Edits to a minibinder against a bacterial four-helix bundle protein

The starting design was a 65-residue minibinder of two helices joined by an acidic loop. Its first helix made most of the contact with the target, a bacterial four-helix bundle protein, and its second helix added contacts at the edges. All structures and binding outcomes here came from a prediction model, and none was measured.

Target sequence: MKKEENKWDKVEGSASKSSGNLGSGAYTPQYAKKNAPRYSPKRTVRSFRDLEVYQVTIECSVIICAELIPILEKDKFPLVEGMRNCTLSIPLFIAEAHGMRFADFNRAAATLEQAVQGCNKMIVYLEQVQGLSHNADASFTEDMLNRYLRVRGKMLRLEQSWQKFQNTKR

Starting binder sequence: MKLTKEEIELMIELLAMIRVQLYENFLNSDDDDDDDPSNKEEKAAFKAMDSEIEEALKKLRKELQ

The predicted pose of the binder on its target:
Amino acid sequence: MKKEENKWDKVEGSASKSSGNLGSGAYTPQYAKKNAPRYSPKRTVRSFRDLEVYQVTIECSVIICAELIPILEKDKFPLVEGMRNCTLSIPLFIAEAHGMRFADFNRAAATLEQAVQGCNKMIVYLEQVQGLSHNADASFTEDMLNRYLRVRGKMLRLEQSWQKFQNTKR
Amino acid sequence: MKLTKEEIELMIELLAMIRVQLYENFLNSDDDDDDDPSNKEEKAAFKAMDSEIEEALKKLRKELQ
Repeated sequence: MKKEENKWDKVEGSASKSSGNLGSGAYTPQYAKKNAPRYSPKRTVRSFRDLEVYQVTIECSVIICAELIPILEKDKFPLVEGMRNCTLSIPLFIAEAHGMRFADFNRAAATLEQAVQGCNKMIVYLEQVQGLSHNADASFTEDMLNRYLRVRGKMLRLEQSWQKFQNTKR
Repeated sequence: MKLTKEEIELMIELLAMIRVQLYENFLNSDDDDDDDPSNKEEKAAFKAMDSEIEEALKKLRKELQ
């Protein structure tokens, strides 16, 4: 069974980012400085798969489901199913929101805010794991918690950038 | 030949989309350390380009009024 491809697949680059990395300090004649070089990003976003917020949350979802969830099931952590569903849903919301950001900002923003709330829930779950689980590694749960904190902030900034597009159209 | 209203509206929309794309690229930068000279240079270049886009959008919006 083949998945439908995005109609924009032709413009998607390789999974690895290959941005040009022009070294600073290369010789530049004085008059050439009047024409400062244009912004050249280190990483180009061509699809949702290139977003750091997607890459971090998909990785967290896999690591948590593979490494943490089995431990929590043994410990009878009462919110295992909610936690599993939450971590798996966050990258799905990101992918969905990014795909509609120009066509339907209101739905895109609402969907991305579901990912933000998922991060909030994951932070709470991970703190509960720290207090209730005897066998979960504290260093691991703290690392996951910090990843969700950081990426939540970037999701909010991402939403703000989409708002700029909507405001320009008005 | 002068641009039509429809052409100006298209230019505004495309510049706005490009602006979002530039910001998405910028957010992907590892820029948590503002003391890194490479990060400072990238931020300055991004801000300069964003300012140029904003000025272009202002001119285009005036053409619609």

On the first helix, A16, M17 and V20 covered a hydrophobic patch formed by target F102 and F165, while E24 reached target H98, R101 and W162. The end of that helix and part of the second lay against the target loop bearing Y39, K42 and V45. Each mutant was made from the best design so far, called the working design, and compared with it.

1. D32->P altered a binder loop residue that had no steady contact with the target. The mutant was predicted to bind about as avidly as the working design and was not kept. The proline also stayed clear of the target, although binder N28 gained contact with target L51 and the backbone of binder D30 bonded to target K154. The position seemed to tolerate a stiffer, uncharged residue.

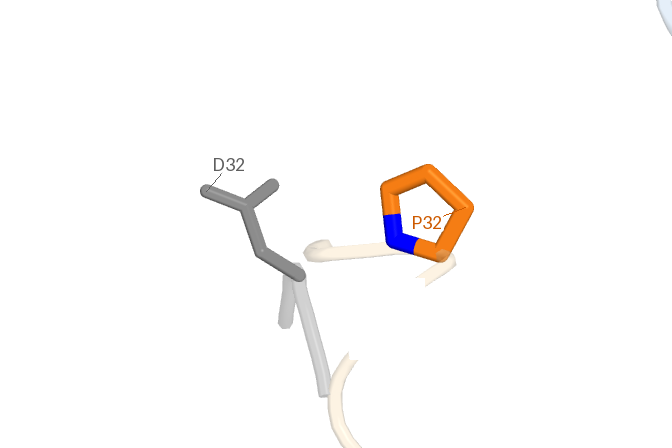
D32->P, with the old binder overlaid on the new pose, the old side chain gray and the new one orange; target residues, blue in the close-ups, are too distant to appear here. Only one of the repeated predictions is pictured each time, with dashes for its possible hydrogen bonds; only those that persist from model to model count as bonds in the text.

2. E13->D/E24->H/D32->Y/F46->M touched both helices and the loop. E13 had grazed target F165 and K169, D32 had been free, and F46 had rested on target Y39. E24 had formed a salt bridge with target R101 and hydrogen bonds with H98 and W162. Together the edits were predicted to hinder binding severely and were discarded. The model could not place the mutant reliably. Losing the carboxylate at position 24 was a plausible cause, but no edit was isolated.

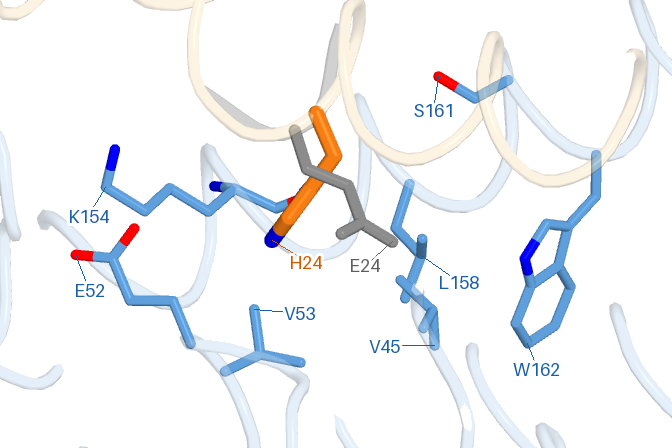
E24->H among target V45, E52, V53, K154, L158, S161 and W162.

3. M17->I changed a first-helix residue lying against target F102 and F165. Predicted binding was flat relative to the working design, which stayed unchanged. Isoleucine met the same rings, suggesting that a branched hydrophobic side chain served this patch as well as a flexible one.

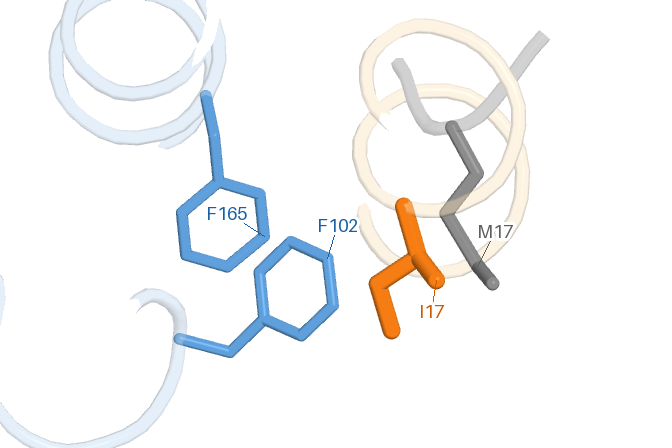
M17->I beside target F102 and F165.

4. M49->I changed a second-helix residue in contact with target R38 and Y39. The mutant was expected to bind about as well as the working design and was set aside. The shorter isoleucine kept Y39 but no longer reached R38, and binder Y23 lost target R157. Neither lost contact appeared to matter much.

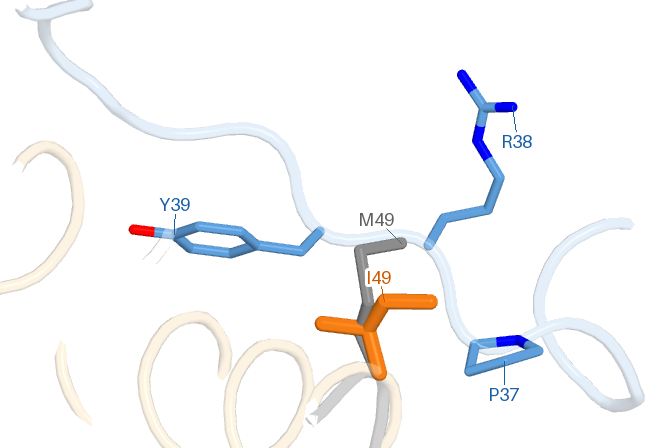
M49->I near target P37, R38 and Y39.

5. In M17->I/L22->W/N39->Y, M17 had touched target F102 and F165, L22 had touched target Y39, and binder N39 had hydrogen-bonded to target K42. The combination was predicted to be roughly binding-neutral and was not kept. I17 and W22 retained their predecessors' partners, while the binder's new Y39 found none. The pose shifted, bringing binder I12, V20 and N28 against target T168, S161 and L51, respectively, and separating binder Y23 from target R157. Gains and losses may have balanced.

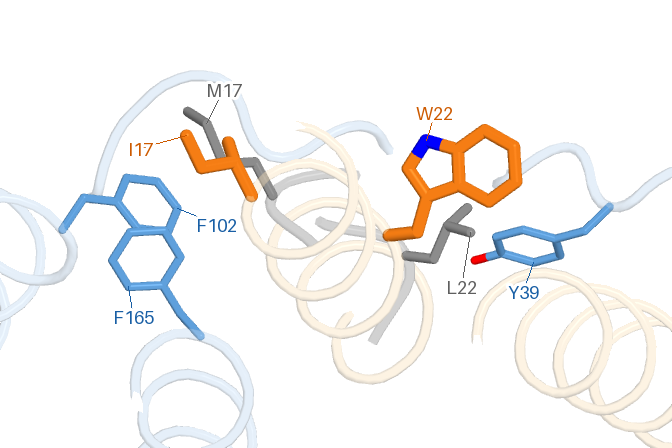
M17->I and L22->W with target Y39, F102 and F165.

6. In I12->K/V20->G/E42->T/R61->I, both I12 and R61 had only brushed target T168. V20 had sat against target F102 and F165, and binder E42 had touched target Y39 and formed a salt bridge with target K42. Computed binding fell, and the mutant was dropped. No dependable pose emerged. Glycine would remove hydrophobic surface and destabilize the helix, making V20->G a reasonable but unproven suspect.

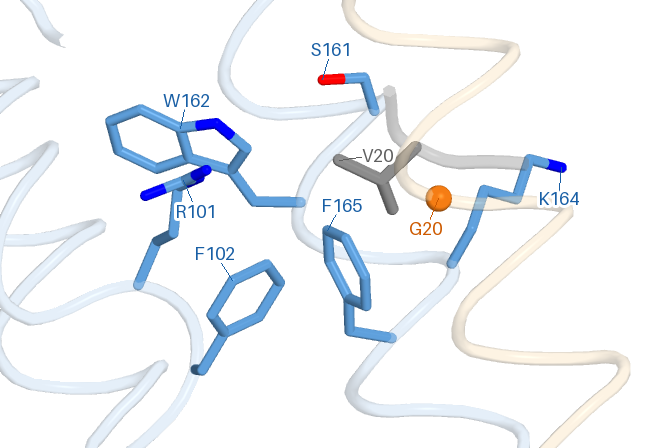
V20->G amid target R101, F102, S161, W162, K164 and F165.

7. L27->N/D32->P/E42->I/R61->K included L27, near the end of the first helix, which had lain against target R157 and L158 and bonded through its backbone to K154. D32 had been free, E42 had engaged target Y39 and K42, and R61 had skimmed target T168. The mutant was predicted to bind more avidly and became the working design. N27 hydrogen-bonded to target S161, and K61 to the backbone of target T168 and R170. P32 stayed free, and I42 made only glancing contact with the target loop. In the shifted pose, binder V20 gained target S161 and K164 and binder Y23 gained K164, while binder L22 left target Y39, Y23 left R157 and E24 left V45. The new hydrogen bonds and reseated helix may have outweighed the lost salt bridge, although no single edit could be credited.

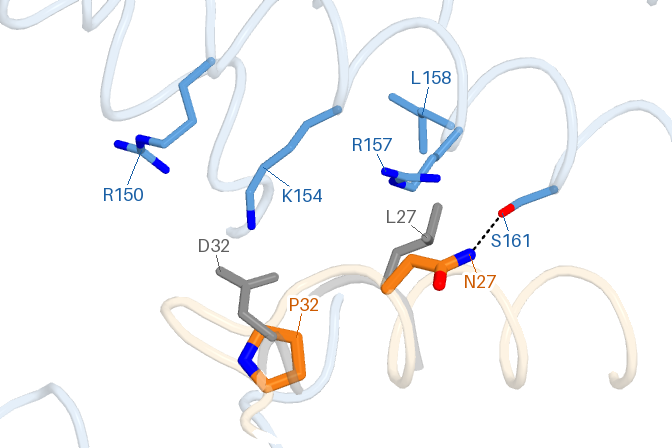
L27->N and D32->P with target R150, K154, R157, L158 and S161.

8. D30->S replaced a binder loop aspartate that lay near the like charge of target E52. The edit was predicted to be about neutral for binding and was not retained. The pose shifted, and the backbones of binder S30 and N27 bonded to target K154. The nearby like charges had apparently cost little.

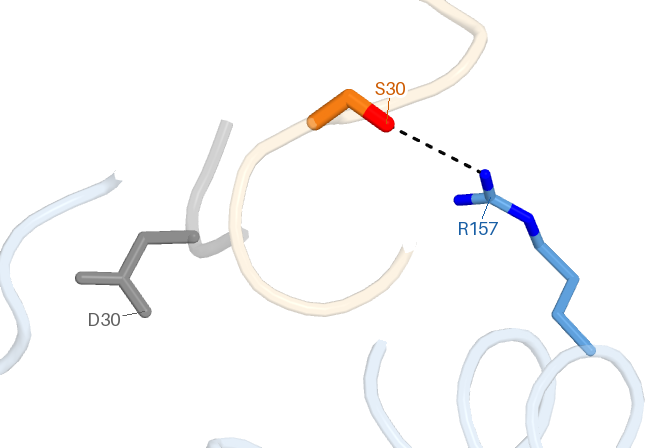
D30->S near target R157, with the old binder overlaid on the new pose.

9. E41->D shortened a second-helix residue with no lasting target contact. Modelled binding stayed about level, and the working design was unchanged. Aspartate likewise made no steady contact, as would be expected for a conservative edit outside the interface.

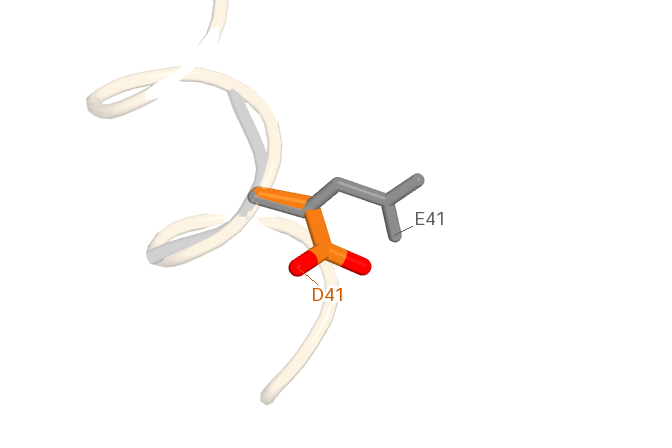
E41->D, with the old binder overlaid on the new pose and no target residue close enough to draw.

10. I12->F/Y23->E/E24->D/N25->K fell entirely on the first helix. I12 had grazed target T168 and K169, Y23 had lain on target S161 and K164, and E24 had engaged target R101, L158 and W162. N25 had touched target T44 and bonded to the backbone of V45. The mutant was expected to bind far less avidly and was discarded. Its position on the target was uncertain. Altering adjacent interface residues probably disrupted the polar core, and lysine at position 25 would have faced an already basic loop.

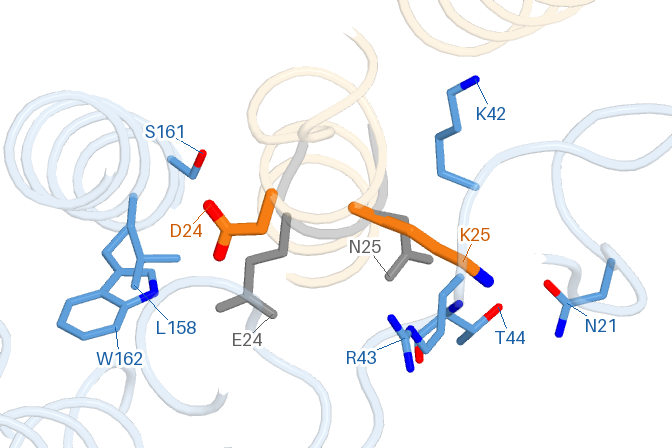
E24->D and N25->K, overlaid on the earlier pose, with target N21, K42, R43, T44, L158, S161 and W162.

11. In A16->T/E24->Q/E41->D, A16 had fitted against target F165 and T168, E24 had bonded to target R101 and W162, and E41 had been free. The edits were predicted to hinder binding greatly and were dropped. The model found no convincing placement. Since E41->D alone had been neutral, the likelier causes were the loss of charge at position 24, crowding by threonine at position 16, or both.

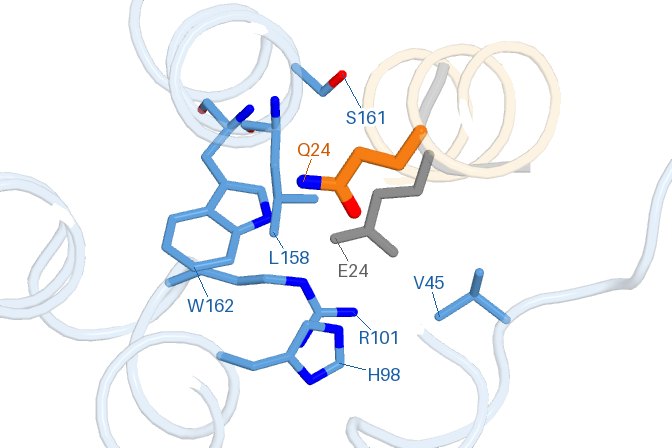
E24->Q, overlaid on the earlier pose, with target V45, H98, R101, L158, S161 and W162.

12. L22->Q changed a first-helix residue that by now had no steady target contact. Predicted binding rose, and the edit entered the working design. Q22 lay against target Y39, binder F26 gained both side-chain contact and a backbone hydrogen bond with that tyrosine, and binder E24 regained its bond to target H98. The long, polar glutamine may have suited this partly exposed edge and helped seat the target loop.

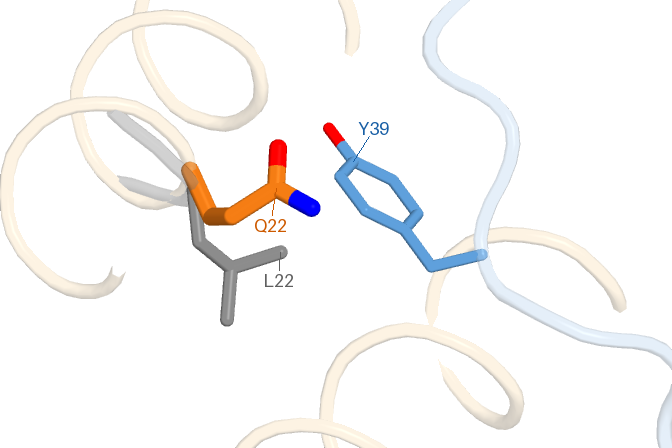
L22->Q beside target Y39, with the old binder overlaid on the new pose.

13. E24->D shortened the glutamate that hydrogen-bonded to target H98 and W162, paired with R101 and lay against L158. The mutant was predicted to bind far less avidly and was not kept. D24 retained the salt bridge and the bond to W162 and touched target V45, but lost H98 and the close fit against R101, L158 and W162. The pose shifted, separating binder V20 and N27 from target S161 and bringing binder R19 near the like charge of target K164. Charge alone appeared insufficient, and the site probably also required the reach of glutamate.

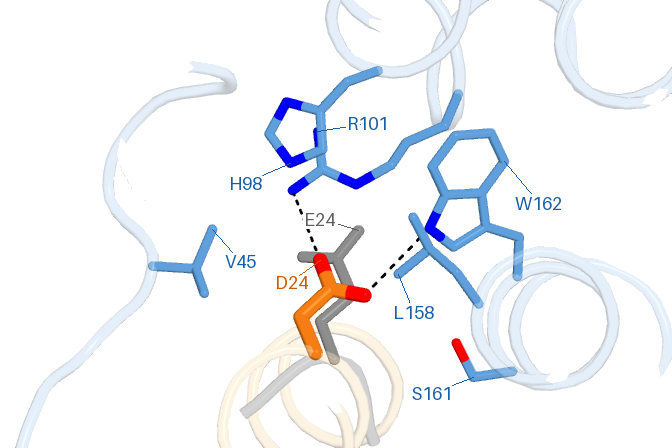
E24->D among target V45, H98, R101, L158, S161 and W162.

14. I12->W enlarged a first-helix residue that had lightly touched target T168 and K169. The edit was computed to hinder binding and was dropped. Tryptophan made fuller contact with both residues, but binder R19 lost a hydrogen bond to target T168 and approached target K164. Binder D30 lost a bond to target Y39 and approached target E52. The bulky ring may have bought local contact at the price of poorer polar pairing elsewhere.

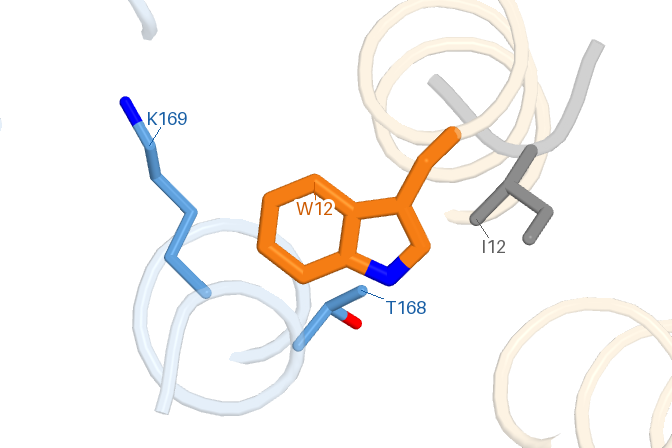
I12->W against target T168 and K169.

15. In M17->I/D30->T/L57->V, M17 had touched target F102 and F165, and L57 on the second helix had touched target T168. D30 had hydrogen-bonded to target Y39 and the backbone of K42. Predicted binding went up, and all these edits were carried forward. I17 and V57 kept the same partners, whereas T30 only brushed target K154 and R157. Binder N28, D31 and N39 lost polar links to target K154, R157 and K42, respectively. The contacts did not explain the gain, and M17->I alone had been neutral in an earlier design.

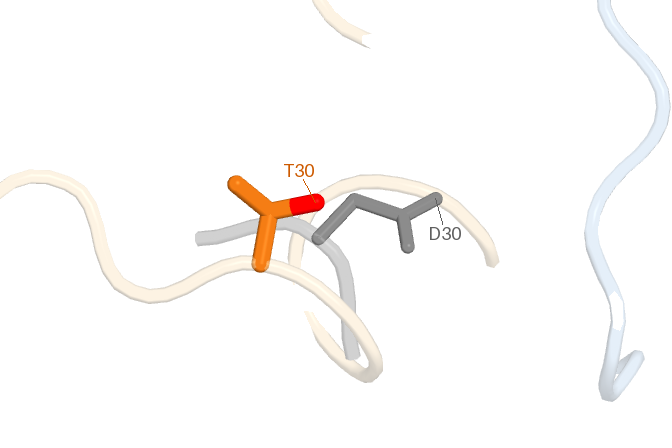
D30->T, with the old binder overlaid on the new pose and no target residue within drawing range.

16. F26->H replaced a first-helix ring that rested on target Y39 and bonded to it through the backbone. The mutant was expected to bind more avidly and became the working design. Histidine preserved both interactions and added a side-chain hydrogen bond to Y39. Binder N27 traded target S161 for the backbone of K154, and binder N28 engaged target R43, while a salt bridge from binder E52 to target R38 was lost. A ring able to hydrogen-bond probably complemented the tyrosine better than a purely nonpolar one.

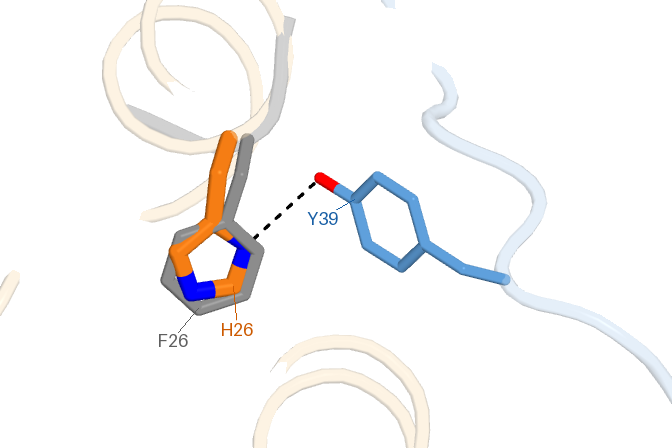
F26->H beside target Y39.

17. In E13->F/A16->L/E24->A/N25->R, E13 had lain against target F165 and K169, and A16 against F165 and T168. E24 had bonded to target H98, R101 and W162, and N25 to the backbone of target V45. The edits were predicted to hinder binding severely and were discarded. No trustworthy pose was obtained. Alanine could make none of the side-chain bonds of E24, which was probably damaging enough, though the larger residues may also have clashed.

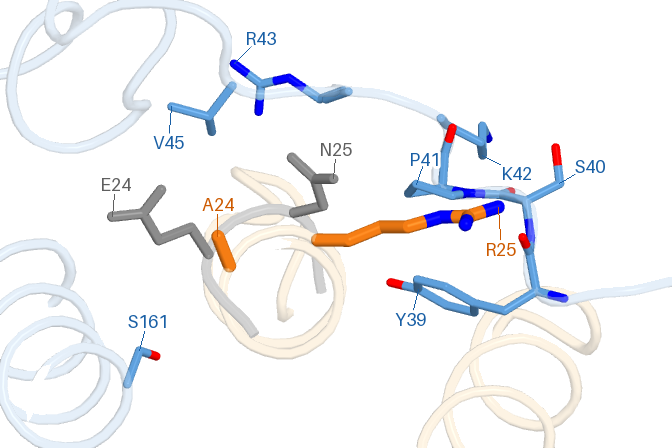
E24->A and N25->R, overlaid on the earlier pose, with target Y39, S40, P41, K42, R43, V45 and S161.

18. K59->A trimmed a second-helix residue that made no steady contact with the target. Computed binding was essentially flat, and the edit was not kept. Alanine also remained uninvolved, consistent with a position outside the interface.

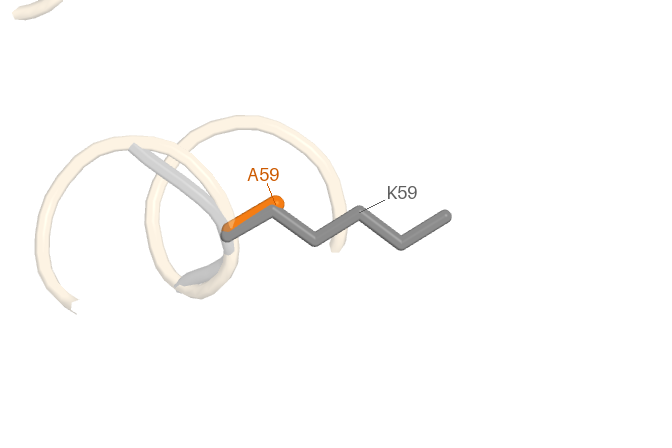
K59->A, with the old binder overlaid on the new pose and no target residue near enough to show.

19. F46->V changed a second-helix residue that rested against target Y39. The mutant was predicted to bind far less avidly and was dropped. Valine lost touch with the tyrosine, as did binder Q22, and binder E24 lost its bond to target H98. The large ring had probably supported the whole cluster around Y39, and may also have braced the binder's helices against each other.

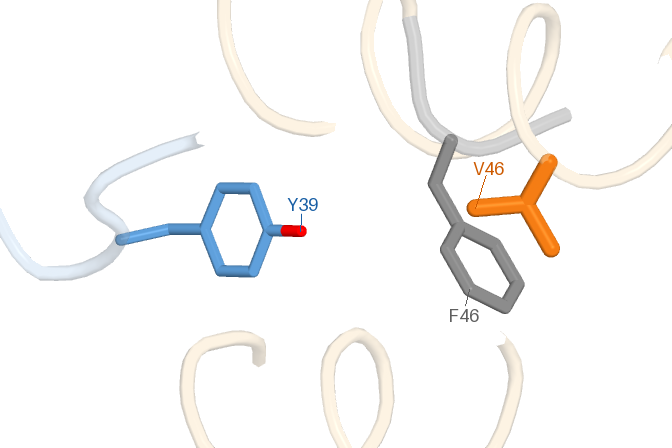
F46->V near target Y39.

The best design overall was mutant 16, which carried M17->I/L22->Q/F26->H/L27->N/D30->T/D32->P/E42->I/L57->V/R61->K. It was predicted to bind far better than the starting design, and its interface was modelled with confidence.

Final binder sequence: MKLTKEEIELMIELLAIIRVQQYENHNNSTDPDDDDPSNKEIKAAFKAMDSEIEEAVKKLKKELQ

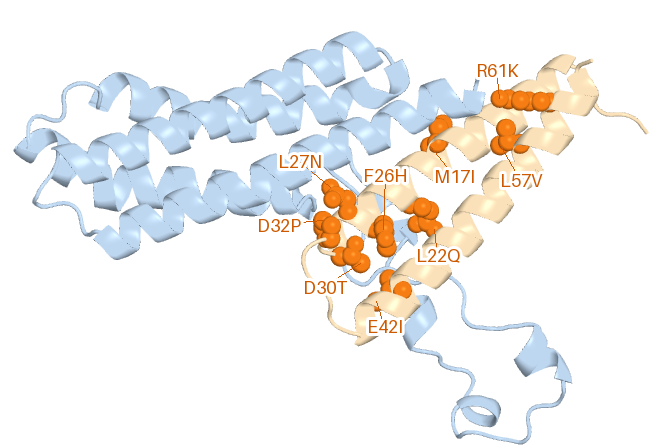
The final complex, with the target pale blue, the binder pale orange and side chains that differ from the start shown as orange spheres.

For this target, the predictions favored glutamate at binder position 24, reaching target H98, R101 and W162. Every mutant that replaced it fared far worse, although only aspartate was tested alone. They also favored a cluster around target Y39, with a large ring at binder position 46, a hydrogen-bonding ring at 26 and glutamine at 22. Target F102 and F165 were covered by nonpolar binder residues: methionine or isoleucine at 17, with alanine at 16 and valine at 20, the latter two varied only in combinations. Asparagines at binder positions 25, 27 and 28 and lysine at 61 bonded to the target backbone, though their separate contributions were not established. Binder positions 32, 41, 49 and 59 tolerated the single edits tried. The predictions argued against shortening or neutralizing E24, shrinking F46 to valine, and placing a bulky tryptophan at binder position 12.